# Side-chain preferences at an antibody interface with TRM112

The target was the multifunctional methyltransferase subunit TRM112 from Basidiomycota: MVRLITHNMLACHVKNCTKDNFPLVFSEVELVERPAPINPDFIKRFLPKLDWKALVDTARSLGDTSLPDTMPENWTDEEIQALHHVLFELHVEEGIMTCRGCGHAYPVANGIPNMLLAEHEVGR

The starting binder was an antibody Fv: VH: QVQLVQSGAEVKKPGASVKVSCKASGYTFTYFVIHWVRQAPGQGLEWMGRIHPGSGYTKYAPRLQDRVTMTRDTSTSTVYMELSSLRSEDTAVYYCARLDFETDNIYWGQGTTVTVSS VL: DVVMTQSPLSLPVTLGQPASISCKSSQSFDSSRGQAHLHWFQQRPGQSPRRLIYKASNRASGVPDRFSGSGSGTDFTLKISRVEAEDVGVYYCMQFLKSPVTFGQGTRLEIK

Predicted starting complex, target first:
Amino acid sequence: MVRLITHNMLACHVKNCTKDNFPLVFSEVELVERPAPINPDFIKRFLPKLDWKALVDTARSLGDTSLPDTMPENWTDEEIQALHHVLFELHVEEGIMTCRGCGHAYPVANGIPNMLLAEHEVGR
Amino acid sequence: QVQLVQSGAEVKKPGASVKVSCKASGYTFTYFVIHWVRQAPGQGLEWMGRIHPGSGYTKYAPRLQDRVTMTRDTSTSTVYMELSSLRSEDTAVYYCARLDFETDNIYWGQGTTVTVSS
Amino acid sequence: DVVMTQSPLSLPVTLGQPASISCKSSQSFDSSRGQAHLHWFQQRPGQSPRRLIYKASNRASGVPDRFSGSGSGTDFTLKISRVEAEDVGVYYCMQFLKSPVTFGQGTRLEIK
Repeated sequence: MVRLITHNMLACHVKNCTKDNFPLVFSEVELVERPAPINPDFIKRFLPKLDWKALVDTARSLGDTSLPDTMPENWTDEEIQALHHVLFELHVEEGIMTCRGCGHAYPVANGIPNMLLAEHEVGR
Repeated sequence: QVQLVQSGAEVKKPGASVKVSCKASGYTFTYFVIHWVRQAPGQGLEWMGRIHPGSGYTKYAPRLQDRVTMTRDTSTSTVYMELSSLRSEDTAVYYCARLDFETDNIYWGQGTTVTVSS
Repeated sequence: DVVMTQSPLSLPVTLGQPASISCKSSQSFDSSRGQAHLHWFQQRPGQSPRRLIYKASNRASGVPDRFSGSGSGTDFTLKISRVEAEDVGVYYCMQFLKSPVTFGQGTRLEIK
């Protein structure tokens, strides 16, 4: 399942694609919401690994406006619940993730992103 | 230079099928989704669906999903759109397009006129 | 399906005058920092559609600066500051976020 925690770590893998290769941009999406158990301690430890701007922009493009523009320094229970929902409970079941830099398209089908490239397509 | 070159005009009878080809050049064929869009005479644009040539994965407009099939041949860098059980309202110009809206790279084929008449 | 509604559908304009075309979507697109998922196409008579504006406000390569796009949420506008004879054609808005991809009905621009 493509969740936004996973998406926040995905960049374009095309050889020599180094400009605007993150985040990948969703189009043609079918979004499903699924409950997941909350782990506030994990969420707080994970915060330094997030690209916050990419997360907020992506969530808003999918219709979730609950996250603030800047990462809170002091988290309320409501803010933790909103982040949990965005990271773990939004699932992209179908769609396309597109690189803004080179235009390469990564399909999502049945919740599985196809990130595979042919060997000559893989680069640094 | 990116080019999408489509097959020539077709005249068909109701109930027949048509298969339009779109040959791509100037880029890595398997990297980019190809969309099909049609335009009936004097009407607006209607999205028919798309295919990812690398995976073969397709998505079709719900109104057409029972009648449309999109395929590709990676050895010839060509996609195909086949529409079956043709009706007079399927008379249109059919376009293939590379619609990469997150970049400045959008390319259209020249269009293929399909006329369905009794 | 996301319904894209354009107005007007027919737009006669005096040469050299401004033109404005509205596009409204049935679902909101997030407008945070210009992330509107709405695009504008121009189709000149007898030609394939051409890109004009992408992501609501970005001019495509080679598009004159008399064209501008704006808007957010559900309401988007294409403006032409001074209409020229070459601007005759049909203008479409399009959303690319939700499946299926949908277009507005088109706005036919004419010189009166």

The site centered on target strands around E28, I96 and A105, flanked by helical segments carrying D57, R60 and E121. Residues are numbered sequentially along each chain. All structures and binding effects were computed, and none was tested experimentally. Each candidate was compared with the parent sequence, the best design up to that point.

## The CDR-H1 and CDR-L1 flanks

The first candidate, heavy-chain Y31G with light-chain D30T, was a winner for predicted binding by a wide margin. The tyrosine had rested against target V14, H104 and E121. Glycine kept the backbone hydrogen bond to target A105 and added one to E121, while heavy-chain T28 reached target E121 and heavy-chain T30 bonded to target H120. Removing the ring probably let the loop settle closer. Light-chain T30 only grazed target R60, S61 and T65, whereas aspartate had lain against R60. Both changes were carried forward, their contributions unseparated.

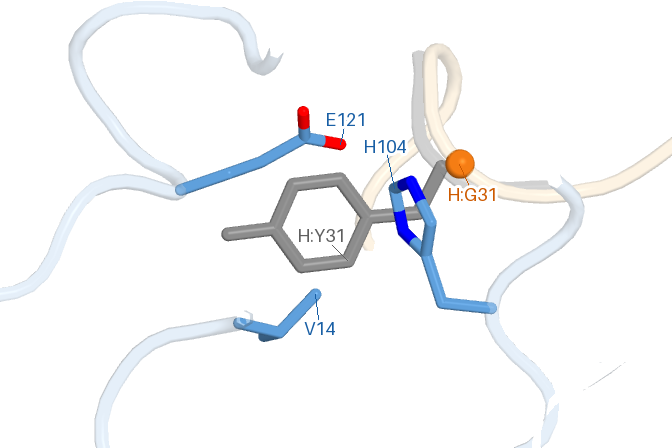
Heavy-chain Y31G is shown with the old side chain gray, the new residue orange, and target V14, H104 and E121 blue. Only one of the repeated predictions is pictured each time, with dashes for its possible hydrogen bonds; the description keeps to bonds found in a majority of the models.

Heavy-chain T30Y and F32A were modeled together and appeared to impair binding severely. The threonine had hydrogen-bonded to target H120 and E121, and the phenylalanine had covered target G103. The candidate could not be placed reliably, so blaming the loss of threonine's compact polar side chain remained conjecture.

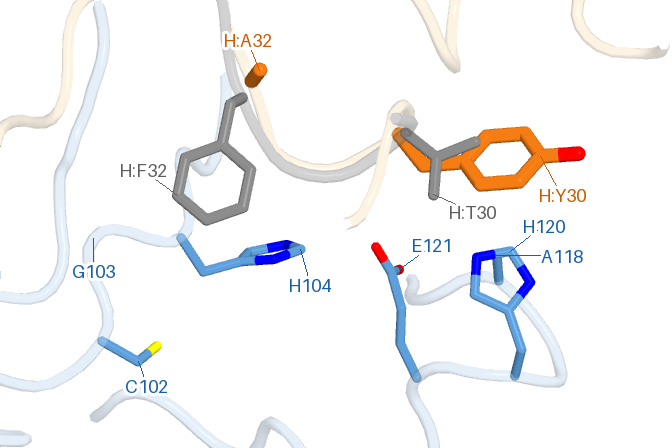
Heavy-chain T30Y and F32A are overlaid on the parent pose near target G103, H104, H120 and E121.

Heavy-chain G31D seemed to diminish predicted affinity. Aspartate preserved the backbone bond to target A105 and gained a hydrogen bond to H104, but brought negative charge near E121, which lost its bonds to heavy-chain positions 30 and 31. Repulsion plausibly outweighed the new contact.

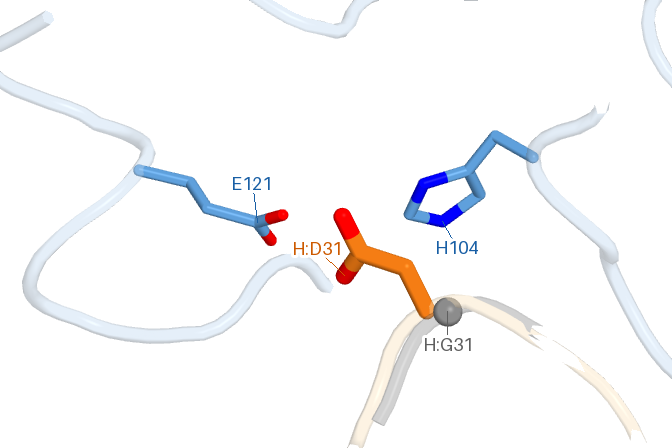
Heavy-chain G31D is shown beside target H104 and E121.

Computed binding, given light-chain S31R, dropped sharply. The serine had made no stable target contact, and the candidate yielded no dependable pose, so the contacts did not explain the loss.

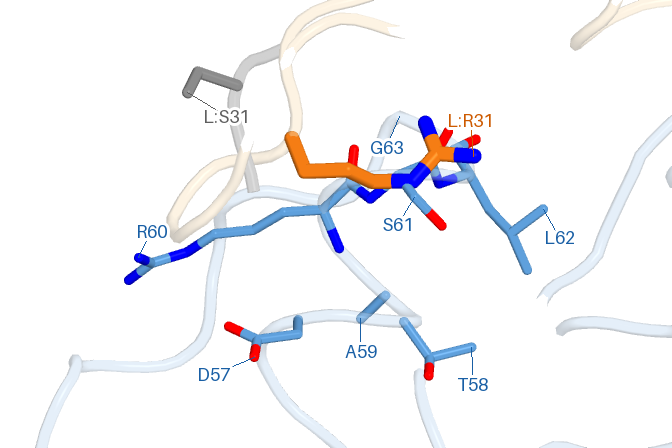
Light-chain S31R is overlaid on the parent pose beside target D57 through G63.

## The central strands and their margins

Judged against the parent sequence, heavy-chain V33K with R50L conferred greatly diminished predicted binding. Both original residues had contacted target I96, and the arginine had formed a salt bridge with target E28. The new geometry was unresolved, although burying a charged lysine beside isoleucine would probably be costly.

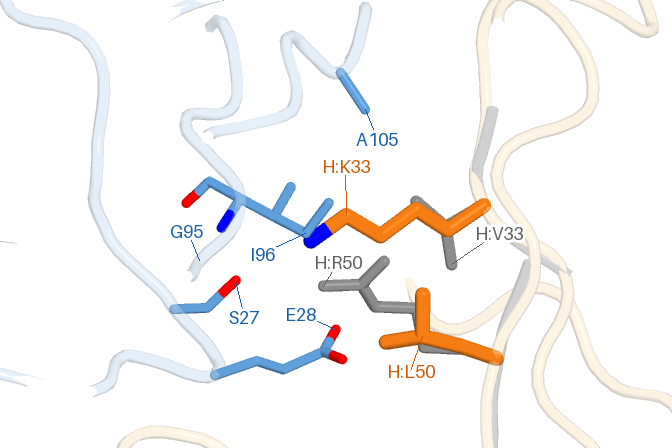
Heavy-chain V33K and R50L are superimposed on the parent pose near target E28, I96 and A105.

Modeling suggested that, with heavy-chain G31L and V33L, the binder lost much of its affinity. The glycine backbone had bonded to target A105 and E121, and the valine had met target I96. Either larger side chain might have crowded these close approaches, but no trustworthy structure emerged to confirm it.

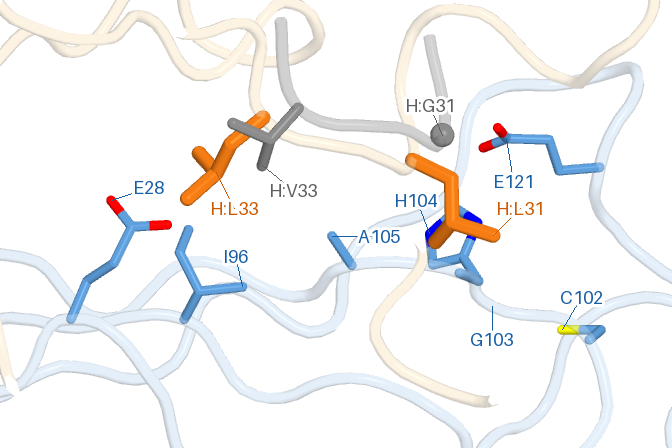
Heavy-chain G31L and V33L are overlaid on the parent pose near target I96, H104, A105 and E121.

The pairing of heavy-chain R50V and E102Q was a winner in modeled binding. Valine gave up the salt bridge to target E28 but stayed against I96, and heavy-chain Y57 regained a hydrogen bond to target E94 seen in the starting design. Glutamine contacted target V25 and T98, as glutamate had. A compact nonpolar residue may have suited the surroundings of target I96 better than a long charged one. Both changes entered the parent sequence.

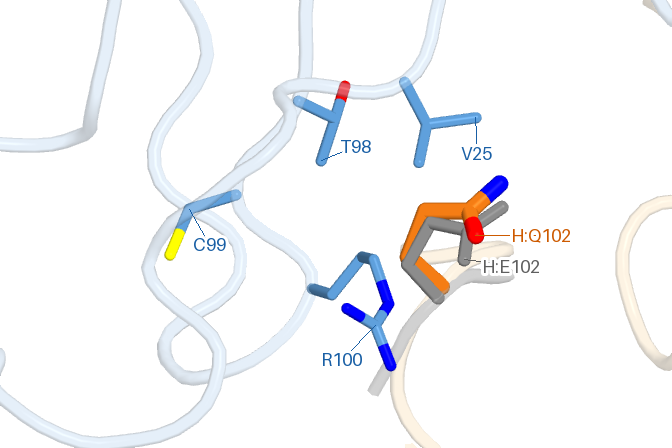
Heavy-chain E102Q is shown with target V25, T98, C99 and R100.

The next model carried light-chain S32K and Q35L, which appeared to leave binding essentially unaffected. Position 32 exchanged a marginal contact with target D57 for one with R60, while leucine met D57 where glutamine had lacked a steady partner. Target I96 lost heavy-chain V33 and V50 as neighbors but gained heavy-chain Y57. These shifts may have offset one another, and neither change was kept.

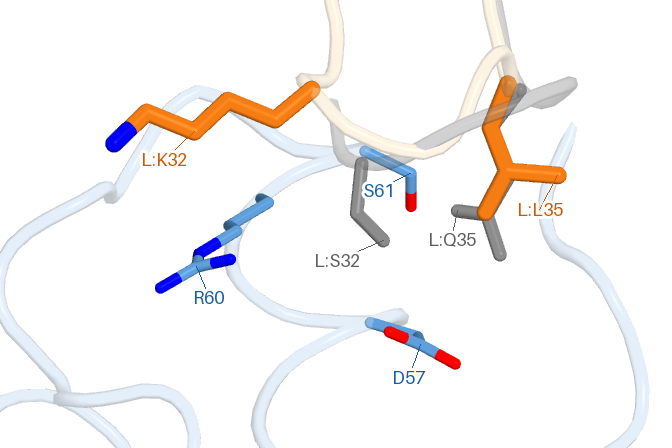
Light-chain S32K and Q35L are shown near target D57, R60 and S61, with the parent binder laid onto the new pose.

The reversion heavy-chain V50R seemed to lower computed affinity. Arginine maintained contact with target I96 and restored the salt bridge to E28, but heavy-chain Y57 lost its bond to target E94. This isolated a preference for valine, perhaps because the salt bridge did not repay the cost of removing the charges from water.

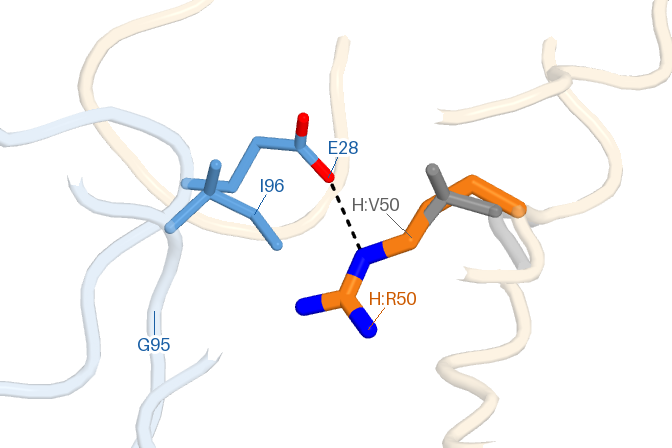
Heavy-chain V50R is shown with target E28, G95 and I96.

With heavy-chain F32L and H52F, predicted binding fell steeply. Leucine lost the contact with target G103. Phenylalanine at position 52 kept contact with target A105 and P107 and reached I96, but could not reproduce histidine's hydrogen bond to the A105 backbone. Heavy-chain V33 also met target A105, while heavy-chain V50 left target I96 and light-chain H37 lost its bond to target F26. The added nonpolar contact apparently could not replace the hydrogen bonds, though neither change was examined alone.

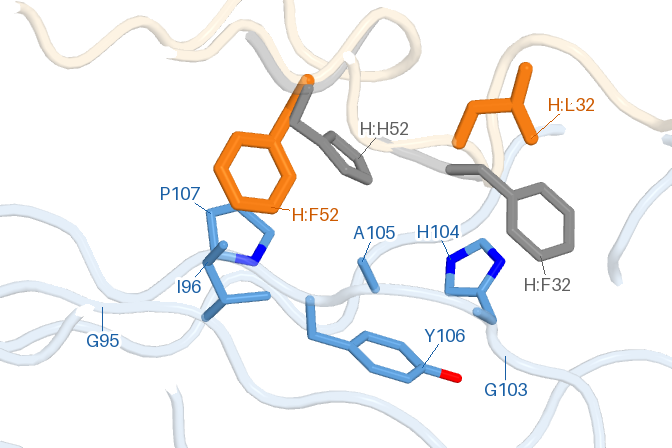
Heavy-chain H52F and F32L are shown with target I96, G103, A105 and P107.

## The light-chain loops and neighboring heavy-chain contacts

Relative to the parent sequence, light-chain F96N conferred improved predicted binding and was carried forward. Asparagine relinquished the ring's contact with target S27 but retained the backbone bond to E28. Heavy-chain F32, Q102 and T103 gained contacts with target H104, R100 and C102, respectively. The smaller polar residue may therefore have let the heavy chain seat more closely.

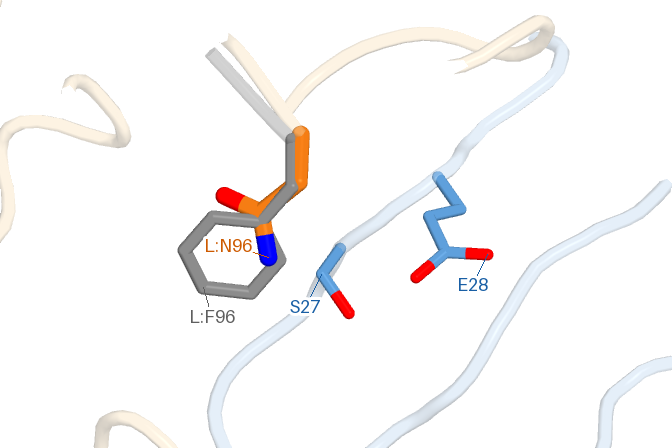
Light-chain F96N is shown beside target S27 and E28.

Modeling indicated that, after light-chain R33Q, the binder retained roughly the same affinity. Glutamine removed a positive charge near target K53 and lay against D57. The repulsion was perhaps too weak to matter, and the parent sequence kept arginine.

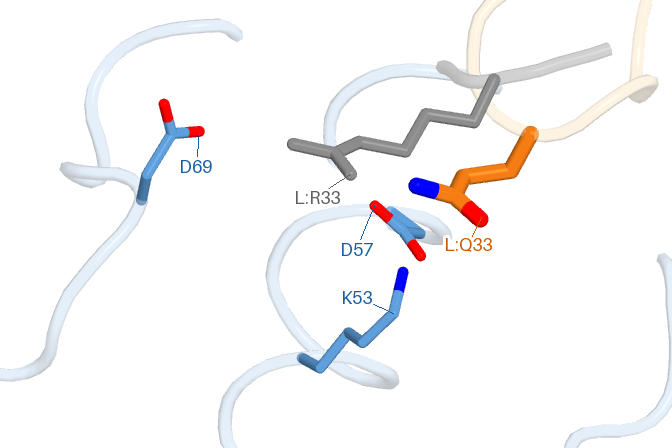
Light-chain R33Q is shown with target K53, D57 and D69.

Heavy-chain F32Y with Q102E was neutral for predicted binding and was not adopted. Tyrosine stayed against target G103 and H104 and added a hydrogen bond to the C102 backbone. Glutamate kept contact with target V25, T98 and R100 but lost C99, and light-chain Q35 parted from target V25. The effects were presumably small or compensating.

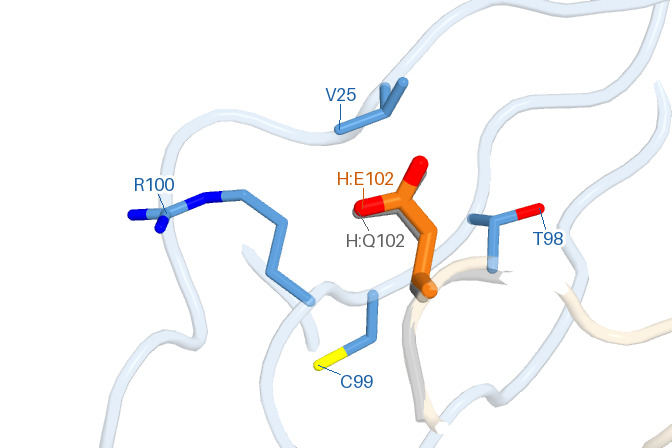
Heavy-chain Q102E is shown with target V25, T98, C99 and R100.

Computed binding, given heavy-chain F32T and light-chain S99N, stayed about level. Threonine only brushed target G103 and A105, where phenylalanine had covered G103 and H104. Asparagine preserved serine's interactions with target E28 and V29 and added a hydrogen bond to E30. Either the ring was dispensable or this bond made up for it. Neither change was retained.

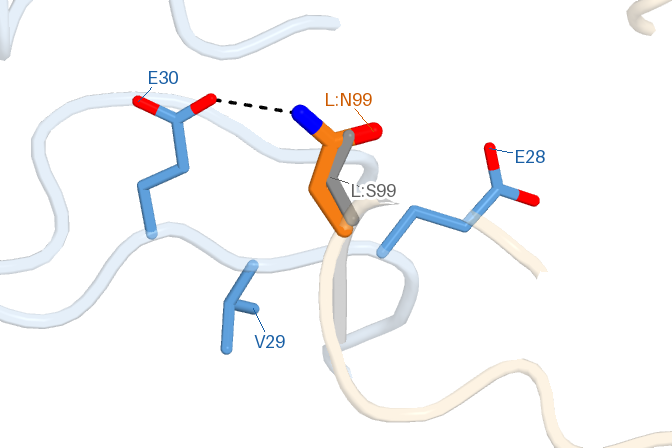
Light-chain S99N is shown beside target E28, V29 and E30.

## The interface as a whole

The best design, predicted to bind far better than the start and with a confidently modeled interface, combined heavy-chain Y31G, R50V and E102Q with light-chain D30T and F96N: VH: QVQLVQSGAEVKKPGASVKVSCKASGYTFTGFVIHWVRQAPGQGLEWMGVIHPGSGYTKYAPRLQDRVTMTRDTSTSTVYMELSSLRSEDTAVYYCARLDFQTDNIYWGQGTTVTVSS VL: DVVMTQSPLSLPVTLGQPASISCKSSQSFTSSRGQAHLHWFQQRPGQSPRRLIYKASNRASGVPDRFSGSGSGTDFTLKISRVEAEDVGVYYCMQNLKSPVTFGQGTRLEIK

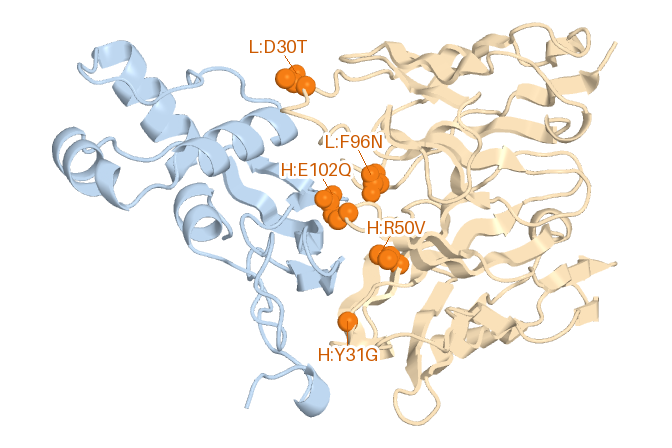
The final complex is shown with the target pale blue, the binder pale orange, and side chains differing from the start as orange spheres.

The predictions favored close backbone pairing, of heavy-chain G31 with target A105 and of light-chain N96, L97 and S99 with target E28 and V29. Glycine suited heavy-chain position 31, asparagine surpassed phenylalanine at light-chain 96, and compact, nonpolar valine surpassed arginine at heavy-chain 50. Polar side chains supported this arrangement, with heavy-chain T30, H52, Y57 and K59 engaging target E121, A105, E94 and E30, respectively, although the last two were never varied. Heavy-chain positions 32 and 102 and light-chain positions 32, 33, 35 and 99 tolerated some substitution.

The models disfavored negative charge beside target E121 and arginine at light-chain 31. Less certainly, because the changes were paired, they argued against bulk at heavy-chain 30, 31 and 33 and against losing the hydrogen bond from heavy-chain H52. An added salt bridge or hydrogen bond did not by itself ensure better predicted binding.